Student: The target is a Peptidase C58 YopT-type domain-containing protein from Pseudomonadota.

Target sequence: MVDGYAVSPIRIGSFDAYPIPNGKFMVLQPTFRDCSFACELMMRLDHHKISVDGNSGPIDKGRRRDMPEIASSLSANTGMEPVLLEYENVSYKKSLMGGLHETRRDALRDLGKKINEMGSCIFSKGGHVLMLDGVREHRGKFYLSIREPFHGEAIEFKDTKDFFRTDNGVKDKVSFKAIFLKKP

Starting minibinder: DEEEIRRILRRRLDKFLRFPERRDEINDELFETLFRRALEYRREFPDDDPEQSVNNALFDHFF

Tutor: All the structures and binding effects we discuss are computed predictions, not laboratory measurements.

Student: Before I put Lys15→Ser on the order sheet, does it hurt binding?

Tutor: Yes, predicted binding suffers. In the starting design, our reference, Lys15 on the binder's first helix lies against the target's Glu153 and forms a salt bridge with it. The mutant has no reliable pose, but serine is presumably unable to replace that long, positive side chain.

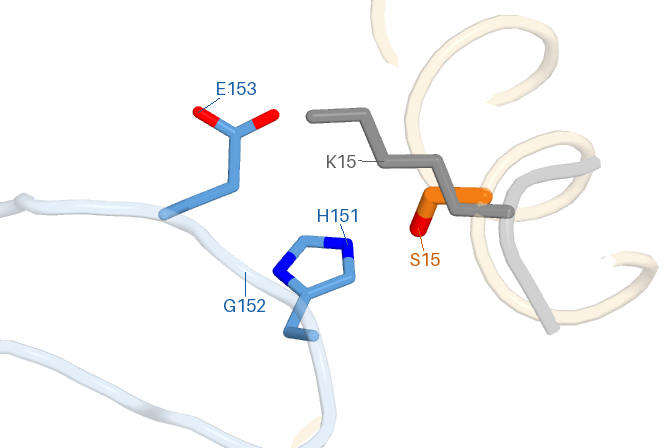
Lys15→Ser on the reference pose near target His151, Gly152 and Glu153, with the old side chain gray, the new one orange and target residues blue. Only one of the repeated predictions is pictured each time, with dashes for its possible hydrogen bonds; the text counts only contacts that most of the models share.

Student: After Arg11→Met and Arg12→Gln together, does the binder attach better?

Tutor: No, it is predicted to attach less well. In the reference, Arg11 pairs with target Glu153, while Arg12 rests on target His151 and hydrogen-bonds to it through its own backbone. Removing positive charge near a glutamate may be the cost, but the mutant's placement is uncertain and neither mutation can be blamed alone.

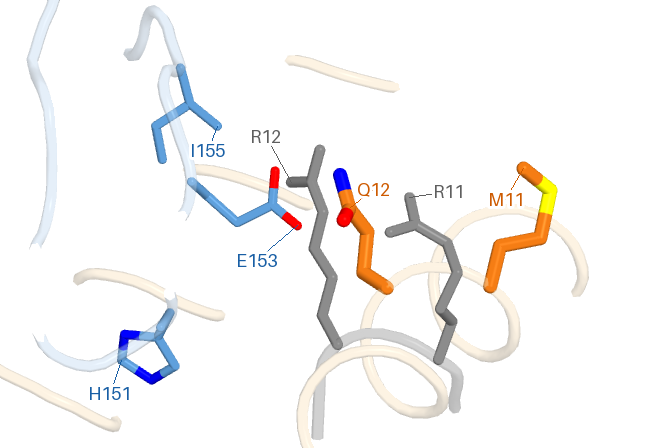
Arg11→Met and Arg12→Gln beside target His151, Glu153 and Ile155.

Student: Is the Arg12→Thr mutant a stronger or weaker binder than the reference?

Tutor: Much weaker in the prediction, with no dependable pose. Threonine is short and branches next to the backbone, so it may both lose arginine's contact with target His151 and unsettle the binder's first helix.

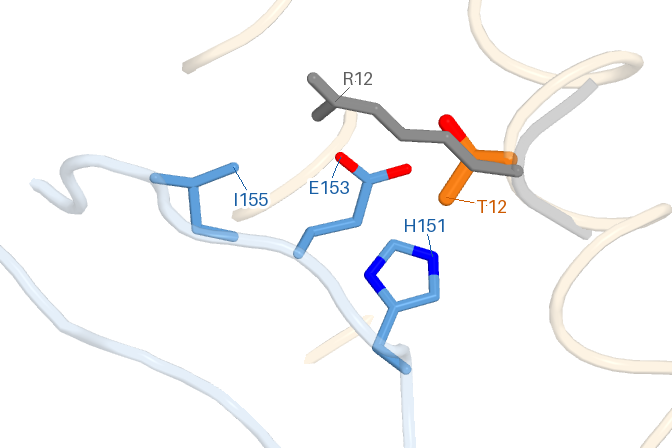
Arg12→Thr on the reference pose, near target His151, Glu153 and Ile155.

Student: What's the binding outcome of Phe63→Thr?

Tutor: A predicted reduction. Phe63 ends the binder, lying against target His128, Glu148 and Phe150, with its backbone hydrogen-bonded to target Lys125. The mutant cannot be placed with confidence, but a small polar side chain probably covers too little of that surface.

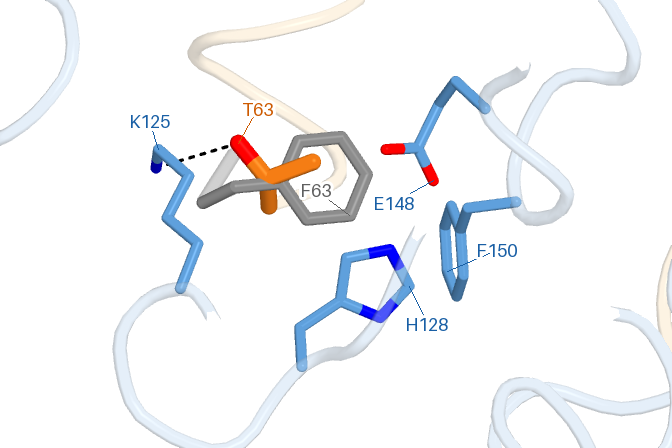
Phe63→Thr among target Lys125, His128, Glu148 and Phe150.

Student: Would Phe19→Tyr help or hurt the interaction?

Tutor: Neither, really, as modelled. Phe19, in a binder loop, sits against target Thr31, Phe32 and Phe150. With tyrosine the binder shifts: the new residue meets target Asp16, Leu28, Gln29 and Pro30, hydrogen-bonding to the backbones of Asp16 and Leu28. Binder Tyr41 and Phe45 meanwhile leave target Lys158, so gains and losses may cancel. Phenylalanine stays.

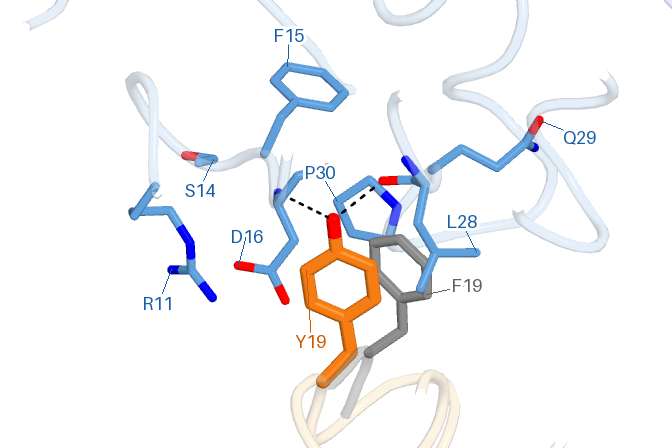
Phe19→Tyr with the old binder laid onto the new pose, near target Asp16, Leu28, Gln29 and Pro30.

Student: Before I order Phe19→Ser, does it hurt binding?

Tutor: Yes, predicted binding suffers badly, and no trustworthy pose emerges. Tyrosine is tolerated here, so the likely trouble is losing the large ring that covers target Phe32 and Phe150, rather than gaining a hydroxyl.

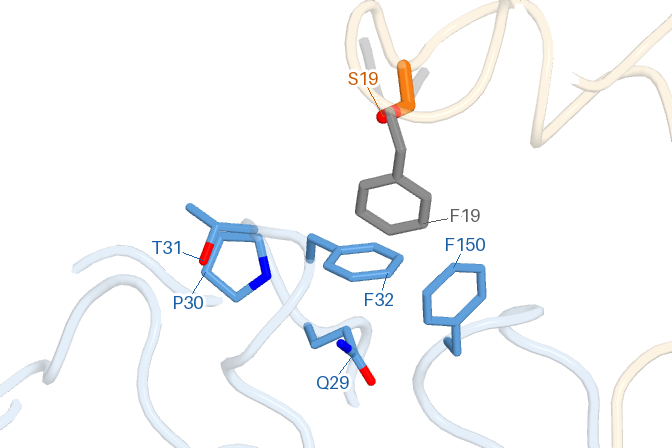
Phe19→Ser on the reference pose, near target Thr31, Phe32 and Phe150.

Student: Does the binder attach better after Gln52→Leu?

Tutor: Yes, it is predicted to attach better. Gln52, on the binder's fourth helix, touches target Tyr143 and hydrogen-bonds to target Glu156. Leucine gives up that bond but nestles against both residues and target Phe157. A nonpolar side chain seems to suit this partly aromatic strand surface. This mutant becomes the reference.

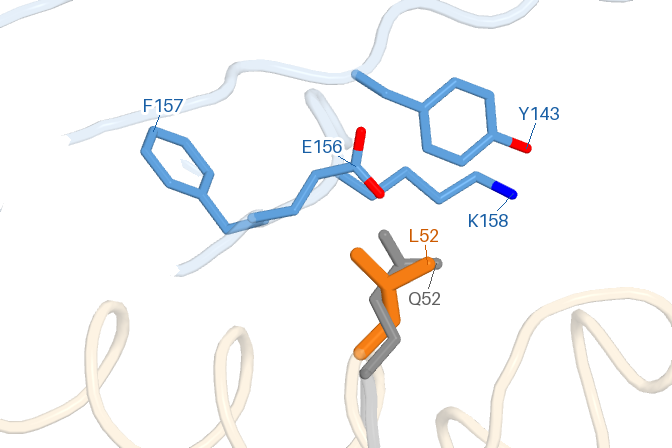
Gln52→Leu beside target Tyr143, Glu156, Phe157 and Lys158.

Student: With Leu52 in place, is Phe19→Ser stronger or weaker than the reference?

Tutor: Weaker, by prediction. Serine finds no lasting partner where the ring meets the target. The binder shifts, and its Arg11 and Arg18 lose contact with target Glu153 and Leu28, respectively. That suggests the ring helps position the neighboring helix too.

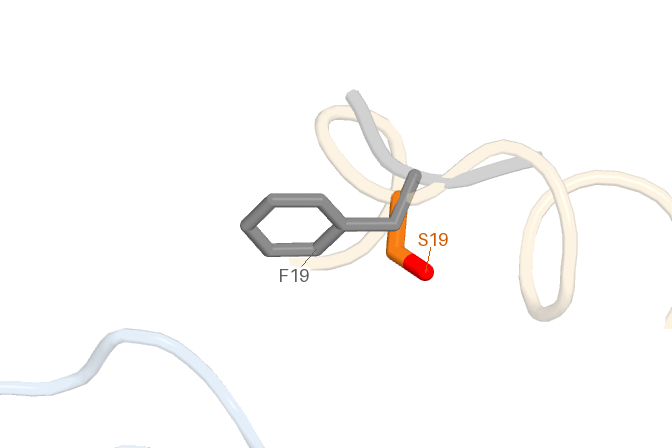
Phe19→Ser with the old binder laid onto the new pose and no target residue close enough to draw.

Student: What does Arg18→Phe do to binding?

Tutor: It reduces predicted binding. Arg18, on the binder's first helix, leans on target Leu28 and hydrogen-bonds to the backbones of target Gln29 and Phe150. Phenylalanine only grazes target His151. Its ring cannot donate those hydrogen bonds, which plausibly explains the loss.

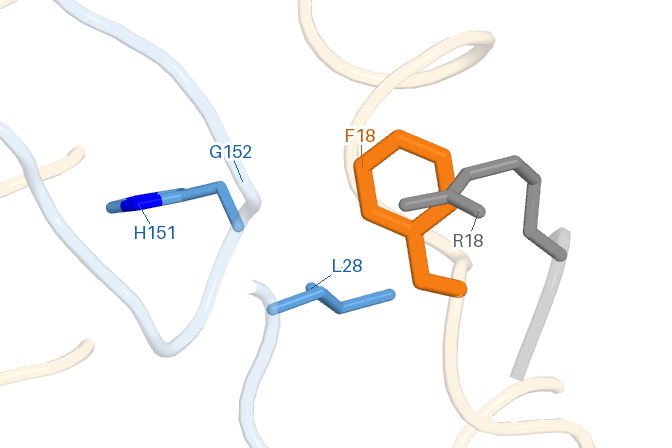
Arg18→Phe with the old binder laid onto the new pose, near target Leu28, His151 and Gly152.

Student: Would Arg11→Lys help or hurt?

Tutor: Neither, really, in the prediction. Arginine's salt bridge to target Glu153 gives way to one between lysine and target Asp3. Either positive side chain apparently finds an acidic partner. The reference keeps arginine.

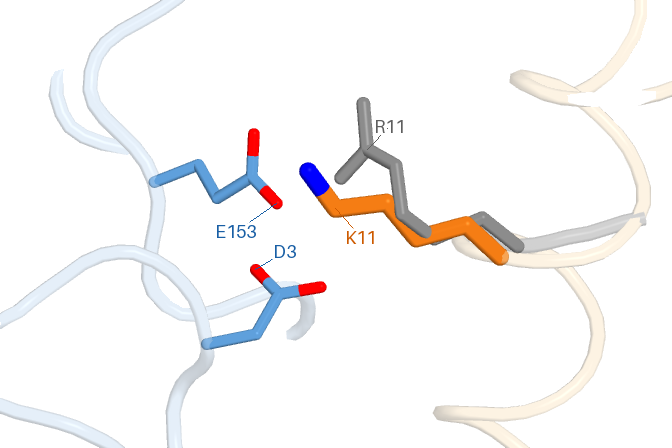
Arg11→Lys near target Asp3 and Glu153.

Student: Before Arg22→Leu goes on the order sheet, does it hurt binding?

Tutor: No, it is actually predicted to help. In the reference, Arg22 on the binder's second helix contacts target Phe32, whereas leucine reaches both Phe32 and Phe150. These aromatic loop residues probably prefer a compact hydrophobic neighbor to a flexible charged one. Leu22 joins Leu52 in the reference.

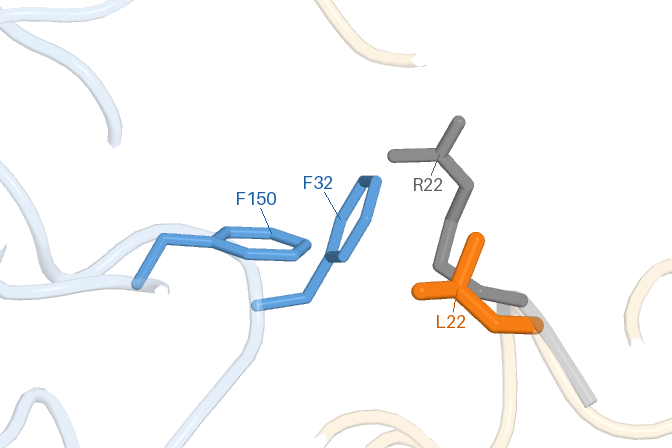
Arg22→Leu beside target Phe32 and Phe150.

Student: After Phe16→Leu and Phe59→Val, does the binder attach better than before?

Tutor: Yes, modelled attachment improves. On the first helix, Leu16 keeps phenylalanine's contacts with target Phe150 and His151. On the fourth, Phe59 spreads across target Leu130, Ile146, Glu148, His151, Ile155 and Phe157, while Val59 touches just Phe157 and Phe163. Binder Phe62 now reaches target Phe150 and His151, so the smaller side chains may let the surfaces settle differently. Neither mutation earns the credit alone, and both enter the reference.

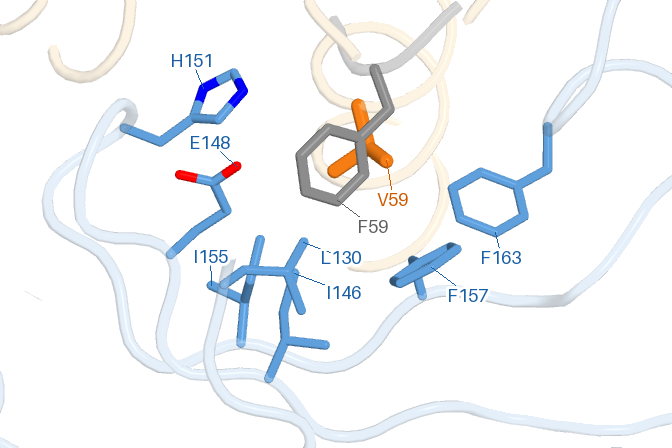
Phe59→Val among target Leu130, Ile146, Ile155, Phe157 and Phe163.

Student: Is the Phe63→Met mutant stronger or weaker than this reference?

Tutor: Neither, it is predicted to be about on par. Phe63 now lies against target Lys125, His128, Leu130 and Phe163. Methionine keeps Lys125 and His128, adds target Glu148, and bonds to Lys125 through its backbone. Unlike threonine, it seems large and hydrophobic enough to stand in for the ring. Phe63 stays.

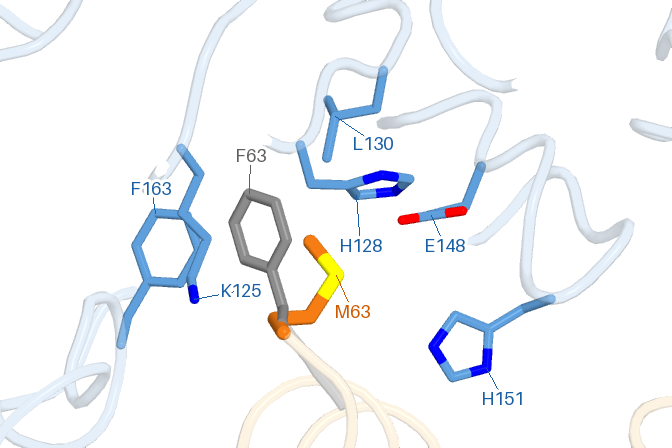
Phe63→Met among target Lys125, His128, Leu130, Glu148 and Phe163.

Student: What's the binding outcome of Leu16→Asn?

Tutor: A large predicted reduction. Leucine covers target Phe150 and His151. Asparagine touches and hydrogen-bonds to His151 but loses Phe150. The new bond probably cannot repay the lost hydrophobic contact and the cost of taking an amide away from water.

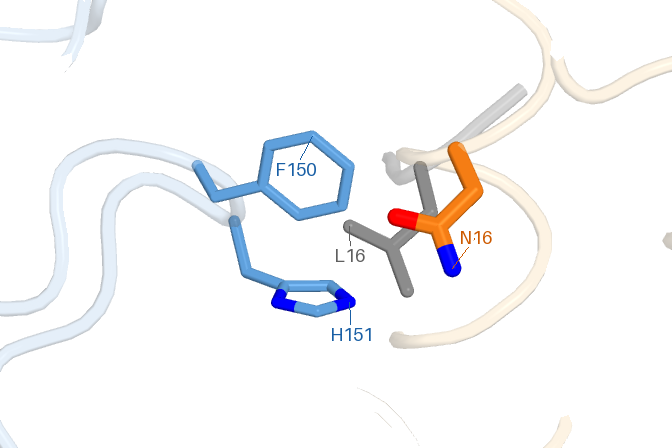
Leu16→Asn beside target Phe150 and His151.

Student: Would Leu52→Trp with Asn55→Met help or hurt?

Tutor: Hurt, and severely, according to the prediction. In the reference, Leu52 rests on target Tyr143, while Asn55 touches target Ile155 and hydrogen-bonds to the backbone of target Glu156. In the mutant the binder moves, putting tryptophan on target Ile155, Phe157 and Phe163, and methionine on target His151 and Ile155. Tryptophan's bulk, the lost bond to the strand, or both could be responsible.

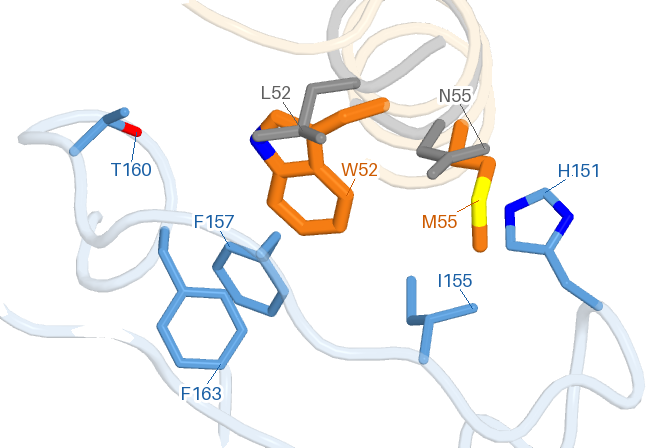
Leu52→Trp and Asn55→Met with the old binder laid onto the new pose, near target His151, Ile155, Phe157 and Phe163.

Student: Before I order Leu58→Tyr, does it hurt binding?

Tutor: Yes, computed binding suffers. Leu58, on the binder's fourth helix, only brushes target His151, while tyrosine presses against it and hydrogen-bonds to both it and target Glu148. Those local gains don't explain the result, though binder Lys15 losing target Asp3 and Gly152 may contribute.

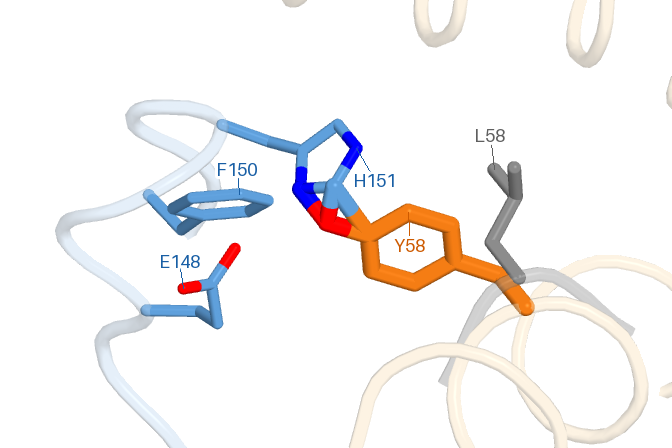
Leu58→Tyr near target Glu148, Phe150 and His151.

Student: Does the binder attach better after Leu16→Gly?

Tutor: No, it is expected to attach less well. Glycine has no side chain to cover target Phe150 and His151, makes no persistent contact, and may loosen the helix. The drop is smaller than with asparagine, hinting that a polar group here costs more than a gap.

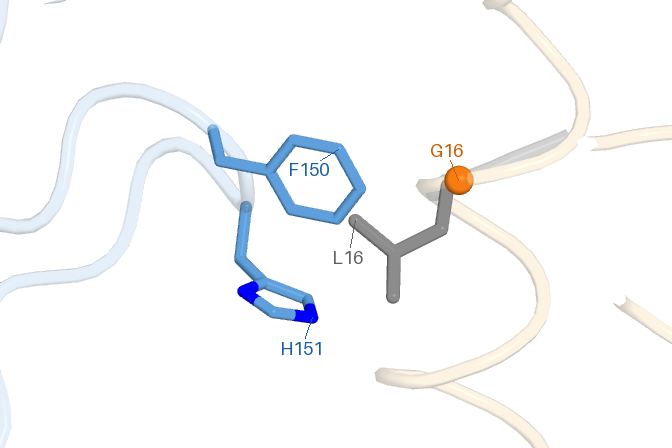
Leu16→Gly beside target Phe150 and His151.

Student: Is Phe19→Tyr, made on the current reference, stronger or weaker?

Tutor: Neither, predicted binding is about level. This time tyrosine keeps phenylalanine's contacts with target Gln29, Thr31, Phe32 and Phe150, and adds a hydrogen bond to the Phe150 backbone. Binder Arg18 loses its bonds to the backbones of target Pro149 and Phe150, so the exchange may be even. Phe19 stays.

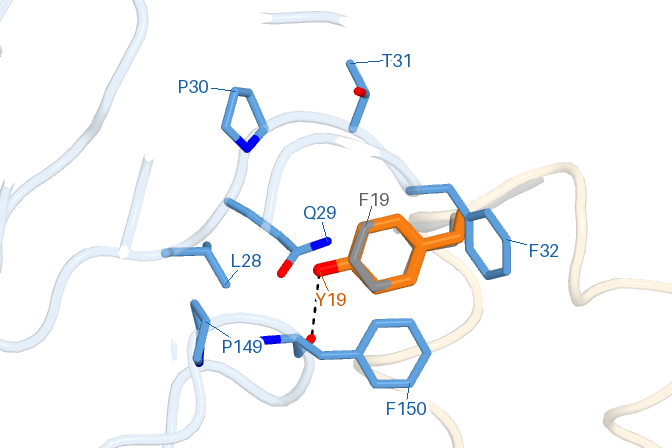
Phe19→Tyr among target Gln29, Thr31, Phe32, Pro149 and Phe150.

Student: Which design ranks best overall?

Tutor: The one carrying Phe16→Leu, Arg22→Leu, Gln52→Leu and Phe59→Val. It is predicted to bind far better than the start, and its interface is modelled with confidence.

Its sequence: DEEEIRRILRRRLDKLLRFPELRDEINDELFETLFRRALEYRREFPDDDPELSVNNALVDHFF

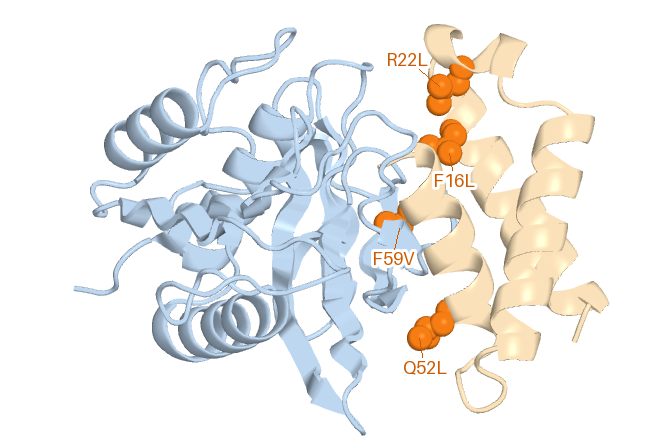
The whole final complex, with the target pale blue, the binder pale orange and side chains that differ from the start as orange spheres.

Student: What does this target want from a binder?

Tutor: The predictions favor hydrophobic cover for the target's Phe32, Phe150 and His151. On the binder, that means leucine at 16 and 22 and an aromatic ring at 19. Alongside, they favor Arg18 for bonding to the target's backbone, and positive side chains facing target Glu153 and Asp3: arginine or lysine at 11, arginine at 12 and lysine at 15.

Against the target's strands, they favor binder Leu52 on Tyr143, and phenylalanine or methionine at binder position 63, by target Lys125 and His128. Binder Asn55 and Val59 belong to the best arrangement, though their separate contributions are unknown.

They disfavor small or polar replacements such as glycine or asparagine at binder position 16, serine at 19 and threonine at 63, as well as removing the charge at 12, 15 or 18. Tyr58 and the pairing of Trp52 with Met55 are also best avoided: both make new contacts, yet lose others elsewhere and lower predicted binding.